Biochemist: The target is a DUF304 domain-containing protein from Bifidobacterium, and the sequence may be only one domain of it. The binder is an 88-residue helical minibinder. Here are both chains.
Target: MNDQPLMDAGDIRLYANRVEMDSGFIFRKTNVYYYSDFYSINISGRWLTIKKSAMKNAVMLQFRNKKQAQEALSIINAHKV
Starting design: MLSIKEQIAAQKEYVEELYNKGKISKDHYNMFMKLNEADNLKAAALSIVEELKKIDDEEYEKMSESEKEFQSFLLDILNHVIEELDDQ

Folding the sequences together gives this model.
Amino acid sequence: MNDQPLMDAGDIRLYANRVEMDSGFIFRKTNVYYYSDFYSINISGRWLTIKKSAMKNAVMLQFRNKKQAQEALSIINAHKV
Amino acid sequence: MLSIKEQIAAQKEYVEELYNKGKISKDHYNMFMKLNEADNLKAAALSIVEELKKIDDEEYEKMSESEKEFQSFLLDILNHVIEELDDQ
């Protein structure tokens, strides 16, 4: 618990190796998605779509605006092995 | 422990209250009900994600805070459904 996020968009926070996304009130957890697990990442407007494998469906990250989504994509691409 | 369908169904009264109070749009209400009534939960979730992606930045910025919060609520359910049923 001693790293700091490279980008903090509130519910979505990007670190050097992962993105953390807070759940709403139904599931009440922080989801962790490691960049090393990403098969593909696509951007559309303020959305990032992450596939964990060719056969798995995408996980959707909704940002406040297009600029935030573009910043997040840049961070992920810079730190993805 | 409740199944994913039971967890979604448990939210129906909350969603109906929001709609009846005018806090969410009919489109948001219909998206939830499509998910709640679906036989193929993963297919419905993927379809609803595609509907949400059609809402551009200008349209989203015009939405009320309650509508924006509901969209986050709905996306949380959709991502959970997709992840949990991905291998089934």
How does the starting design sit?

Structural biologist: Its fifth helix does most of the work. Binder F73 lies against target F25 and I26, binder L75 against W47, M60 and Q62, and binder D76 hydrogen-bonds target S23. Toward the end of that helix, binder D86 and D87 reach target K56 and N57. Helix 1 adds Q7 and Q11 near target F27 and I26. Helix 3 places V49 on target M60, with L52 and K53 by W47. On helix 4, binder D57 forms a salt bridge with target R46, and Y60 rests against the same arginine. None of this has been tested at the bench: structures and outcomes alike are computed predictions.

Biochemist: Start with L75V, in the middle of helix 5. It trims a nonpolar side chain. What happens?

Structural biologist: Predicted affinity is higher, and the candidate becomes the current lead. The contacts don't explain it: L75 touches target W47, M60 and Q62, while V75 keeps only W47. The binder's K53 also loses M60, and its D57 loses the salt bridge with R46. Perhaps the slimmer side chain simply fits this spot with less crowding.

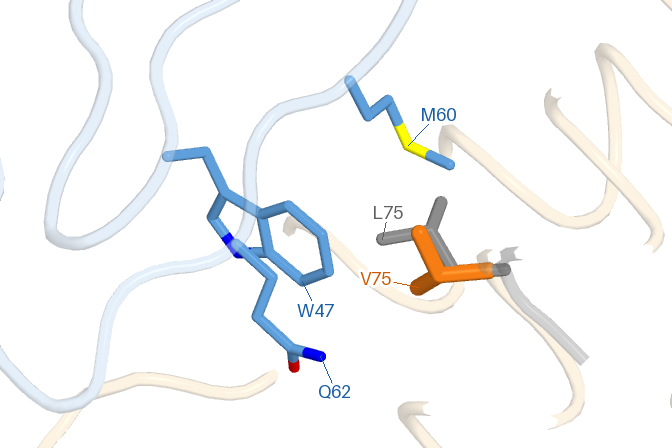
Close-up of L75V near target W47, M60 and Q62, with the old side chain in gray, the new one in orange and the target's residues in blue. The close-ups each come from a single predicted structure, whose polar contacts are dashed; only those that persist from model to model count as bonds in the text.

Biochemist: Next is K42R on helix 3, which keeps the positive charge but changes the head group.

Structural biologist: Predicted affinity is essentially unchanged, so the lead stays. K42 only grazes target N57, and R42 has no lasting contact at all. Small rearrangements elsewhere go both ways: binder L46 and I82 let go of N57, while Y60 gains target R64. A like-for-like charge swap at the rim plausibly matters little.

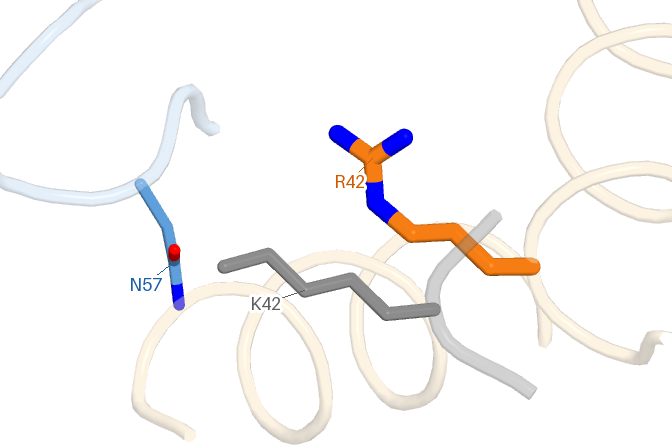
Close-up of K42R beside target N57.

Biochemist: And L78N, on helix 5? That puts a polar amide where there was a greasy side chain.

Structural biologist: No real change in silico, and the candidate is not carried forward. Neither L78 nor N78 holds a steady contact with the target in these models, which probably explains the indifference.

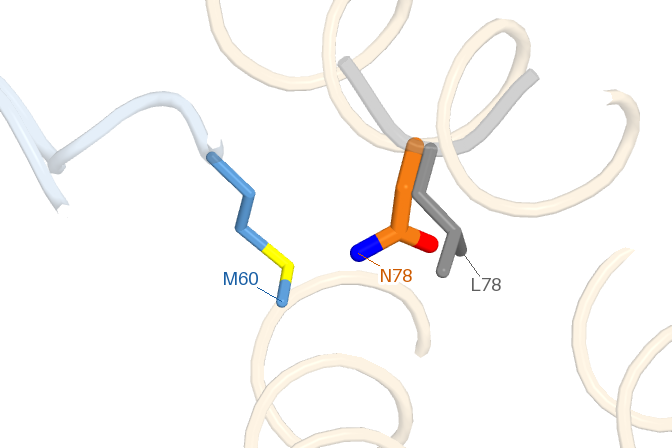
Close-up of L78N, with target M60 drawn.

Biochemist: What about V49L, on helix 3? It adds a little nonpolar bulk.

Structural biologist: It is expected to reduce affinity, so the lead is kept. Both V49 and L49 touch target M60, so the local contact survives. Around it, though, binder F73 loses target F25, Q11 loses I26, and D57 loses its hydrogen bond to the backbone of K66. The inference is that this position has little room for extra bulk.

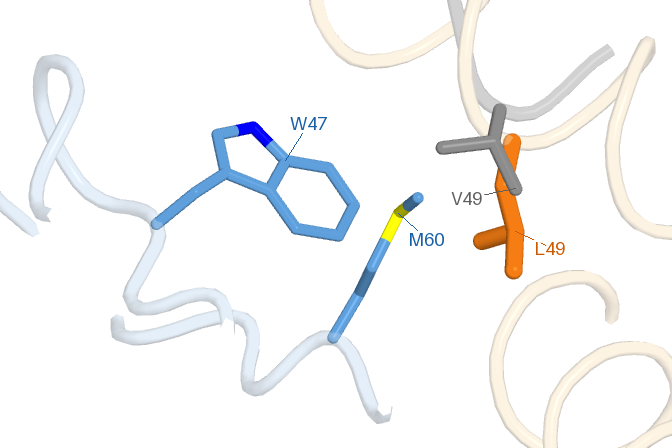
Close-up of V49L near target W47 and M60.

Biochemist: Now three changes together: Q7M on helix 1, plus V75L and D76N on helix 5. V75L restores the original leucine.

Structural biologist: The candidate underperforms in silico and is dropped. In the lead, Q7 lightly touches target I26 and F27, V75 meets W47, and D76 hydrogen-bonds S23. The model of the new candidate is too uncertain to say what replaces those contacts. The leucine's return fits the earlier L75V result, but the blame can't be divided among the three.

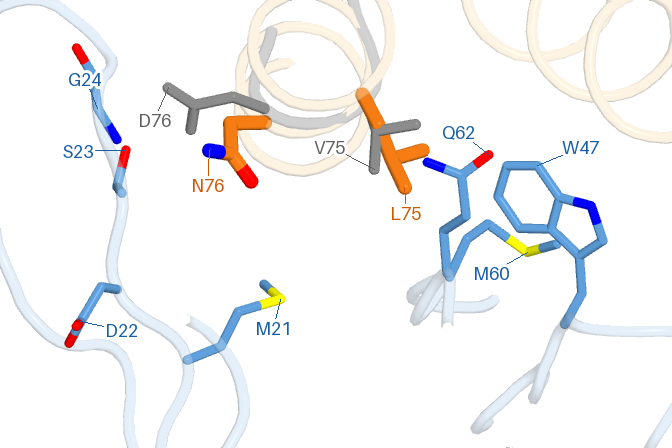
Close-up of D76N and V75L, with target M21, D22, S23, G24, W47, M60 and Q62 drawn.

Biochemist: D86G, near the end of helix 5, removes a whole side chain and its charge.

Structural biologist: Predicted affinity barely moves, and the lead stands. That is surprising, because D86 touches target K56 and N57 and hydrogen-bonds both the side chain and the backbone of N57, whereas G86 only brushes N57. Perhaps losing those contacts is offset by easing the negative charge beside the binder's own D87.

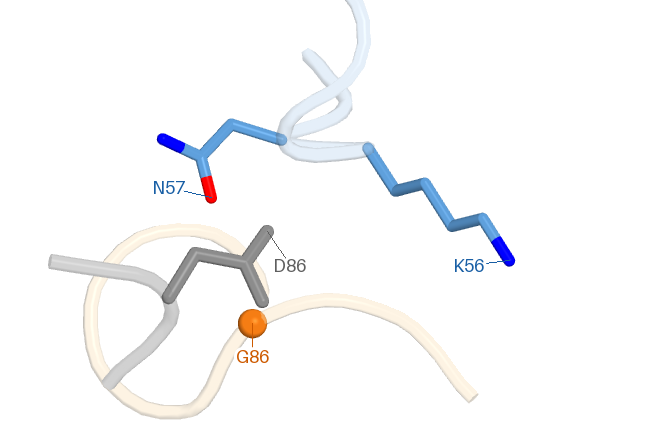
Close-up of D86G beside target K56 and N57.

Biochemist: Another trio: V49F on helix 3, with F73K and V75Y on helix 5. Two positions get larger, and one swaps an aromatic ring for a charge.

Structural biologist: The modelled interface deteriorates badly, and the lead is unchanged. Before the changes, V49 meets target M60, F73 meets F25 and I26, and V75 meets W47. Afterwards there is no placement reliable enough to read contacts from. Bulk at 49 and 75 and a charge among nonpolar residues at 73 are all plausible culprits, but they can't be separated here.

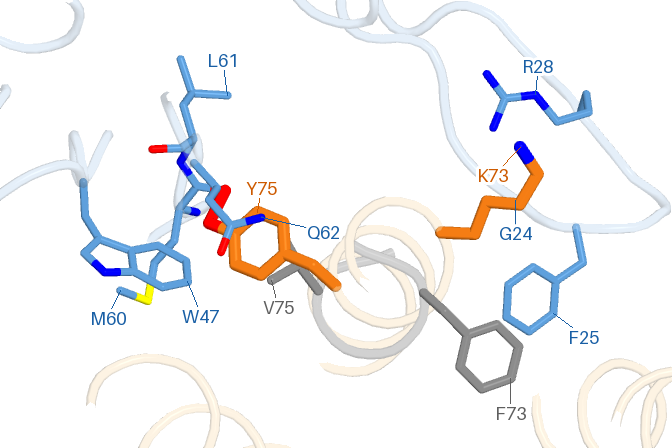
Close-up of V75Y and F73K, with target G24, F25, R28, W47, M60, L61 and Q62 drawn.

Biochemist: K53M, on helix 3, trades a charged side chain for a flexible nonpolar one.

Structural biologist: It is expected to enhance affinity, and it becomes the new lead. K53 has only a light touch on target W47 and T49, while M53 sits firmly against both. Elsewhere, binder Q71 gains a hydrogen bond to target R46 and S72 gains one to Q62, though L52 loses W47. A likely reason is that methionine suits the tryptophan's nonpolar surface better than a charged amine does.

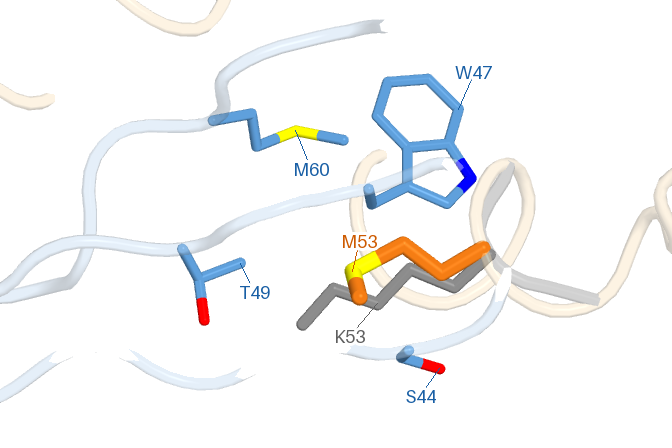
Close-up of K53M near target S44, W47, T49 and M60.

Biochemist: Three again: L52D on helix 3, Y60I on helix 4 and D76A on helix 5.

Structural biologist: Predicted affinity decreases, and the lead remains. D52 does form a salt bridge with target R46 and hydrogen bonds to W47 and Q62, where L52 only skims W47. I60 keeps R46 and adds N65. D76, however, hydrogen-bonds target S23 and the backbone of F25, and A76 loses both bonds. The whole binder also shifts on the target. The lost polar contacts at 76 may contribute, but the trio doesn't isolate them.

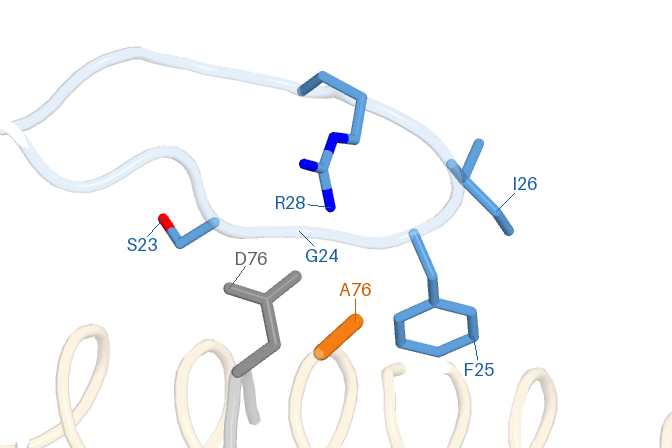
Close-up of D76A near target S23, G24, F25, I26 and R28.

Biochemist: Next come K34R on helix 2, and S72K and H80E on helix 5.

Structural biologist: This candidate outperforms the lead in silico and replaces it. Residue 34 makes no steady contact either way. S72 touches target F25 and hydrogen-bonds Q62, and K72 exchanges that for a salt bridge with target D11. H80 lies against F27, while E80 lies against F25. Binder I8 also reaches F25, and L52 regains W47. The new opposite-charge pairing at D11 is a reasonable explanation, though none of the three changes is tested alone.

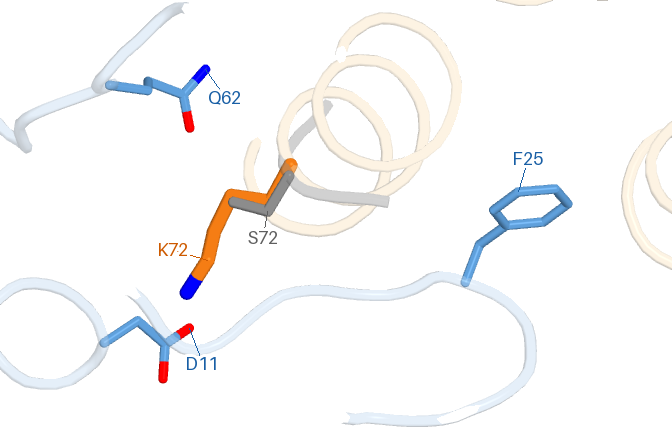
Close-up of S72K near target D11, F25 and Q62.

Biochemist: Then E13D on helix 1, V49A on helix 3 and D86N on helix 5. One shortens an acid, one shrinks a nonpolar side chain, and one removes a charge.

Structural biologist: The modelled interface improves again, so all three changes are carried forward. Residue 13 has no steady target contact before or after. A49 still meets target M60 despite its smaller size. N86 keeps D86's contacts with K56 and N57, and its backbone adds a hydrogen bond to K56. In exchange, binder D87 loses its salt bridge with K56. Less bulk at 49 and less negative charge at 86 are both plausible reasons, but they arrive together.

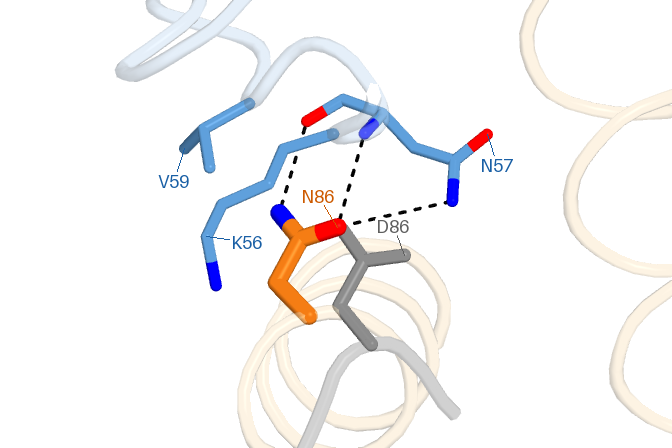
Close-up of D86N near target K56, N57 and V59.

Biochemist: Q11K on helix 1, N36Y on helix 2 and D39G in the loop that follows: what do they do?

Structural biologist: Predicted affinity holds level, and the lead is not replaced. Q11 touches target F25, and K11 touches F25 and I26. Positions 36 and 39 have no steady contact in either version, so their silence is unsurprising.

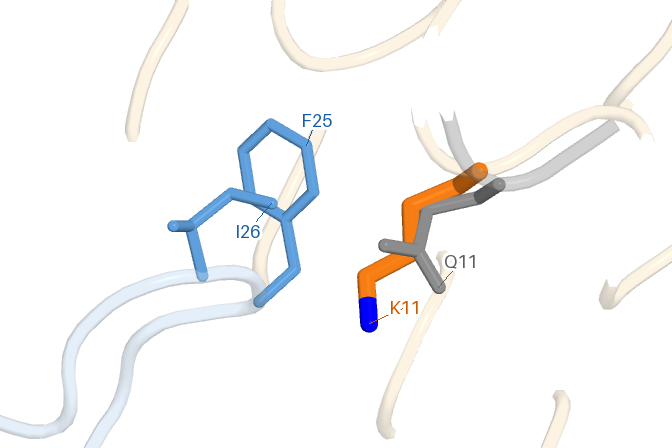
Close-up of Q11K beside target F25 and I26.

Biochemist: Now M33I on helix 2, K42F on helix 3 and L85H on helix 5.

Structural biologist: The result is a near tie, so the lead stays in place. F42 gains a contact with target N57 that K42 lacks, residue 33 touches nothing before or after, and residue 85 makes only marginal contact with N57 in both forms. The extra contact at 42 brings no visible predicted gain, and the contacts don't say why.

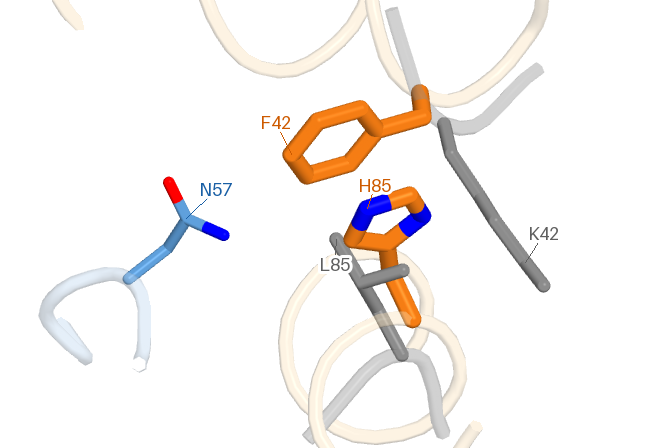
Close-up of K42F and L85H beside target N57.

Biochemist: K42F comes back in another combination, with E17D on helix 1 and F73M on helix 5.

Structural biologist: Again there is no meaningful shift in predicted affinity, and the lead continues. F73 and M73 both rest against target F25, so a flexible nonpolar side chain appears able to stand in for the ring. Neither residue 17 nor residue 42 has a steady contact this time, before or after.

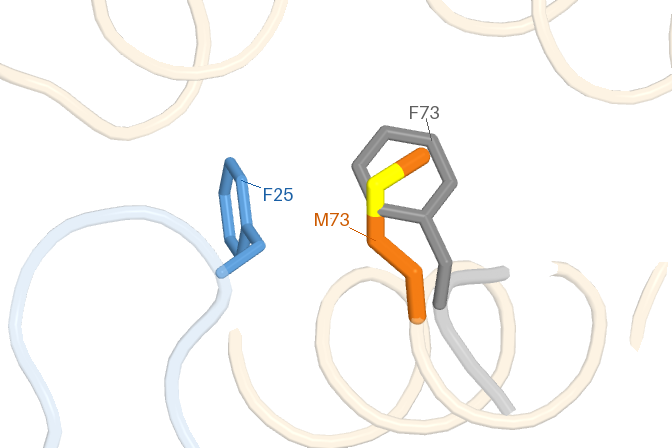
Close-up of F73M beside target F25.

Biochemist: N86D, on its own, puts the original acid back on helix 5.

Structural biologist: Predicted affinity is lower, and N86 stays in the lead. D86 keeps the contacts with target K56 and N57, including the hydrogen bonds to N57, but the backbone hydrogen bond to K56 disappears. Binder D57 also loses its hydrogen bond to the backbone of R46. This isolates position 86: asparagine is favored over aspartate, perhaps because a neutral side chain avoids crowding negative charge next to the binder's D87.

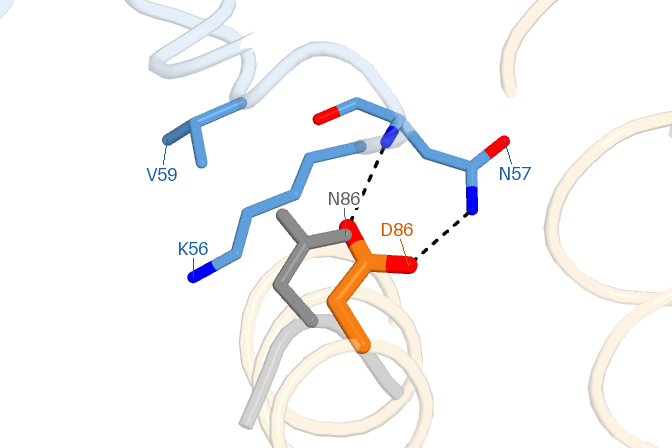
Close-up of N86D near target K56, N57 and V59.

Biochemist: Y60R, on helix 4, replaces an aromatic ring with a positive charge.

Structural biologist: This candidate underperforms in silico, and the lead keeps its tyrosine. Y60 rests against target R46. R60 still touches it and gains a hydrogen bond to Q62, but now two positive charges sit close together. Binder D57 does form a salt bridge with R46, yet that doesn't rescue the prediction. Like-charge repulsion is the simplest inference.

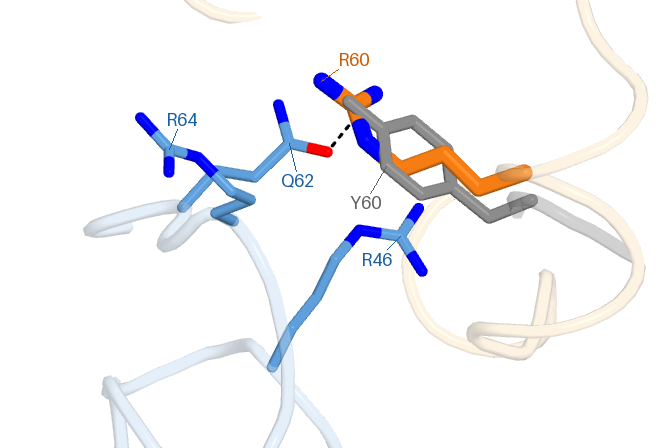
Close-up of Y60R near target R46, Q62 and R64.

Biochemist: Next, Q7S and I8Y on helix 1, with D57E on helix 4. The last keeps the charge but lengthens the side chain.

Structural biologist: Predicted affinity falls, so none of these is kept. Q7 touches target F25 and I26 and I8 touches F25, but S7 and Y8 hold neither. D57 contacts R46 and hydrogen-bonds its backbone, whereas E57 moves to N65 and the backbone of K66. The lost cover around F25 is a plausible cause, although the individual effects remain tangled.

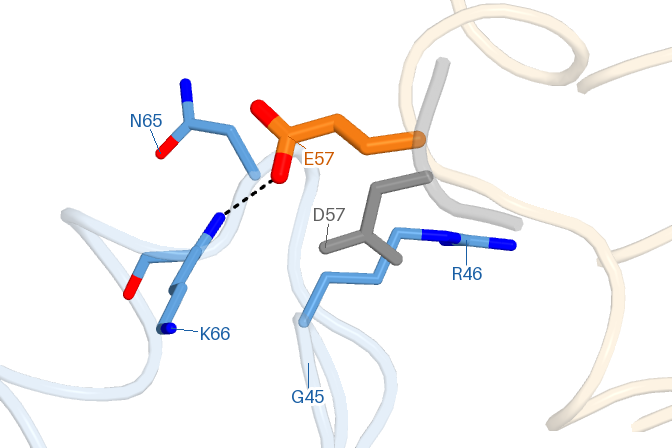
Close-up of D57E near target G45, R46, N65 and K66.

Biochemist: Y60K on helix 4, with I77Y and L85H on helix 5?

Structural biologist: Predicted affinity drops sharply, and the lead is untouched. K60 only skims target R46, Y77 loses I77's contact with F25, and H85 loses a marginal touch on N57. Binder Q7 and I8 also come away from F25. A new salt bridge between binder D56 and target R46 doesn't compensate. Another positive charge near R46 and the thinner cover on F25 both look unfavorable, but their shares are unknown.

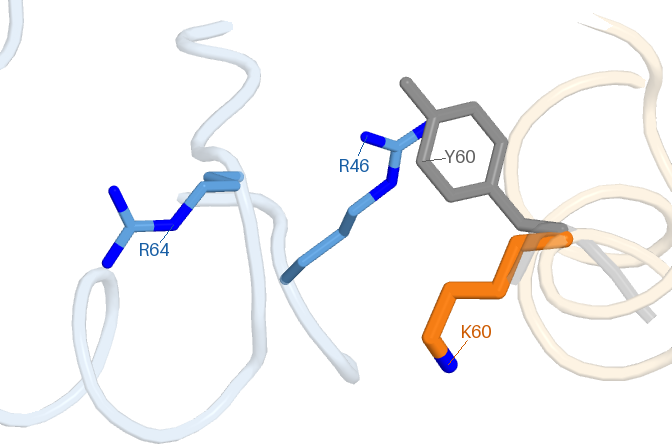
Close-up of Y60K near target R46 and R64.

Biochemist: Finally F73Y, on helix 5, which adds a hydroxyl to the ring.

Structural biologist: It is a draw in silico, so F73 remains. Both rings rest against target F25, and the added polar group appears to be tolerated.

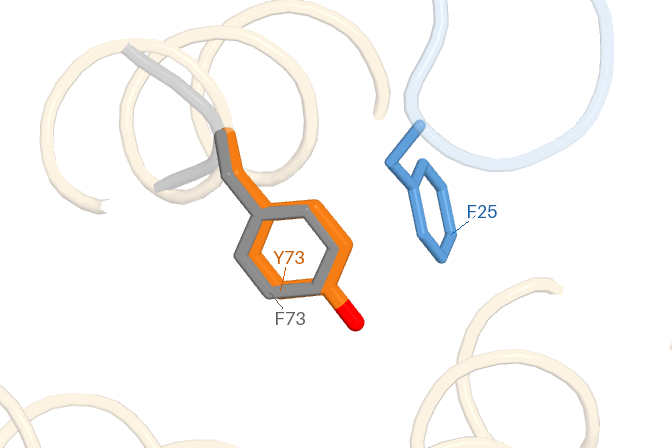
Close-up of F73Y beside target F25.

Biochemist: So which design finishes best?

Structural biologist: The lead that came out of E13D, V49A and D86N. Relative to the start it also carries K34R, K53M, S72K, L75V and H80E, and its predicted affinity is far higher.
Final design: MLSIKEQIAAQKDYVEELYNKGKISKDHYNMFMRLNEADNLKAAALSIAEELMKIDDEEYEKMSESEKEFQKFLVDILNEVIEELNDQ

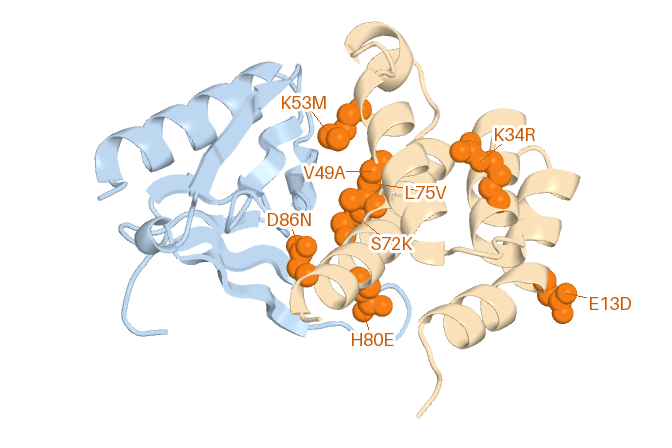
The whole final complex, with the target in pale blue, the binder in pale orange and the side chains that differ from the start as orange spheres.

Biochemist: What does this target want from a binder?

Structural biologist: The predictions favor nonpolar side chains of the right size over target W47 and M60. On the binder, that means a slim valine at 75, methionine at 53 and something small at 49. Leucine at 49 scores worse alone, while alanine there arrives in a successful trio.

Around target F25, the predictions favor keeping nonpolar cover from binder positions 8, 73 and 77, with Q7 alongside. Position 73 accepts phenylalanine or tyrosine, and apparently methionine, but lysine there appears only in a badly failing trio.

Near target R46, keep D57 and an aromatic Y60, and avoid positive charge at 60: arginine fails alone, and lysine fails in company. At 86, asparagine is favored over aspartate beside target K56 and N57. Lysine at 72, facing target D11, is promising but never isolated. D76 is worth keeping for its polar contacts near S23, since both replacements sit in losing combinations, though neither was tried alone.

Positions 42 and 78 look forgiving, so effort is better spent elsewhere. And a new salt bridge or an extra contact is not proof of a better binder: several candidates here gain one and still fall behind in the predictions.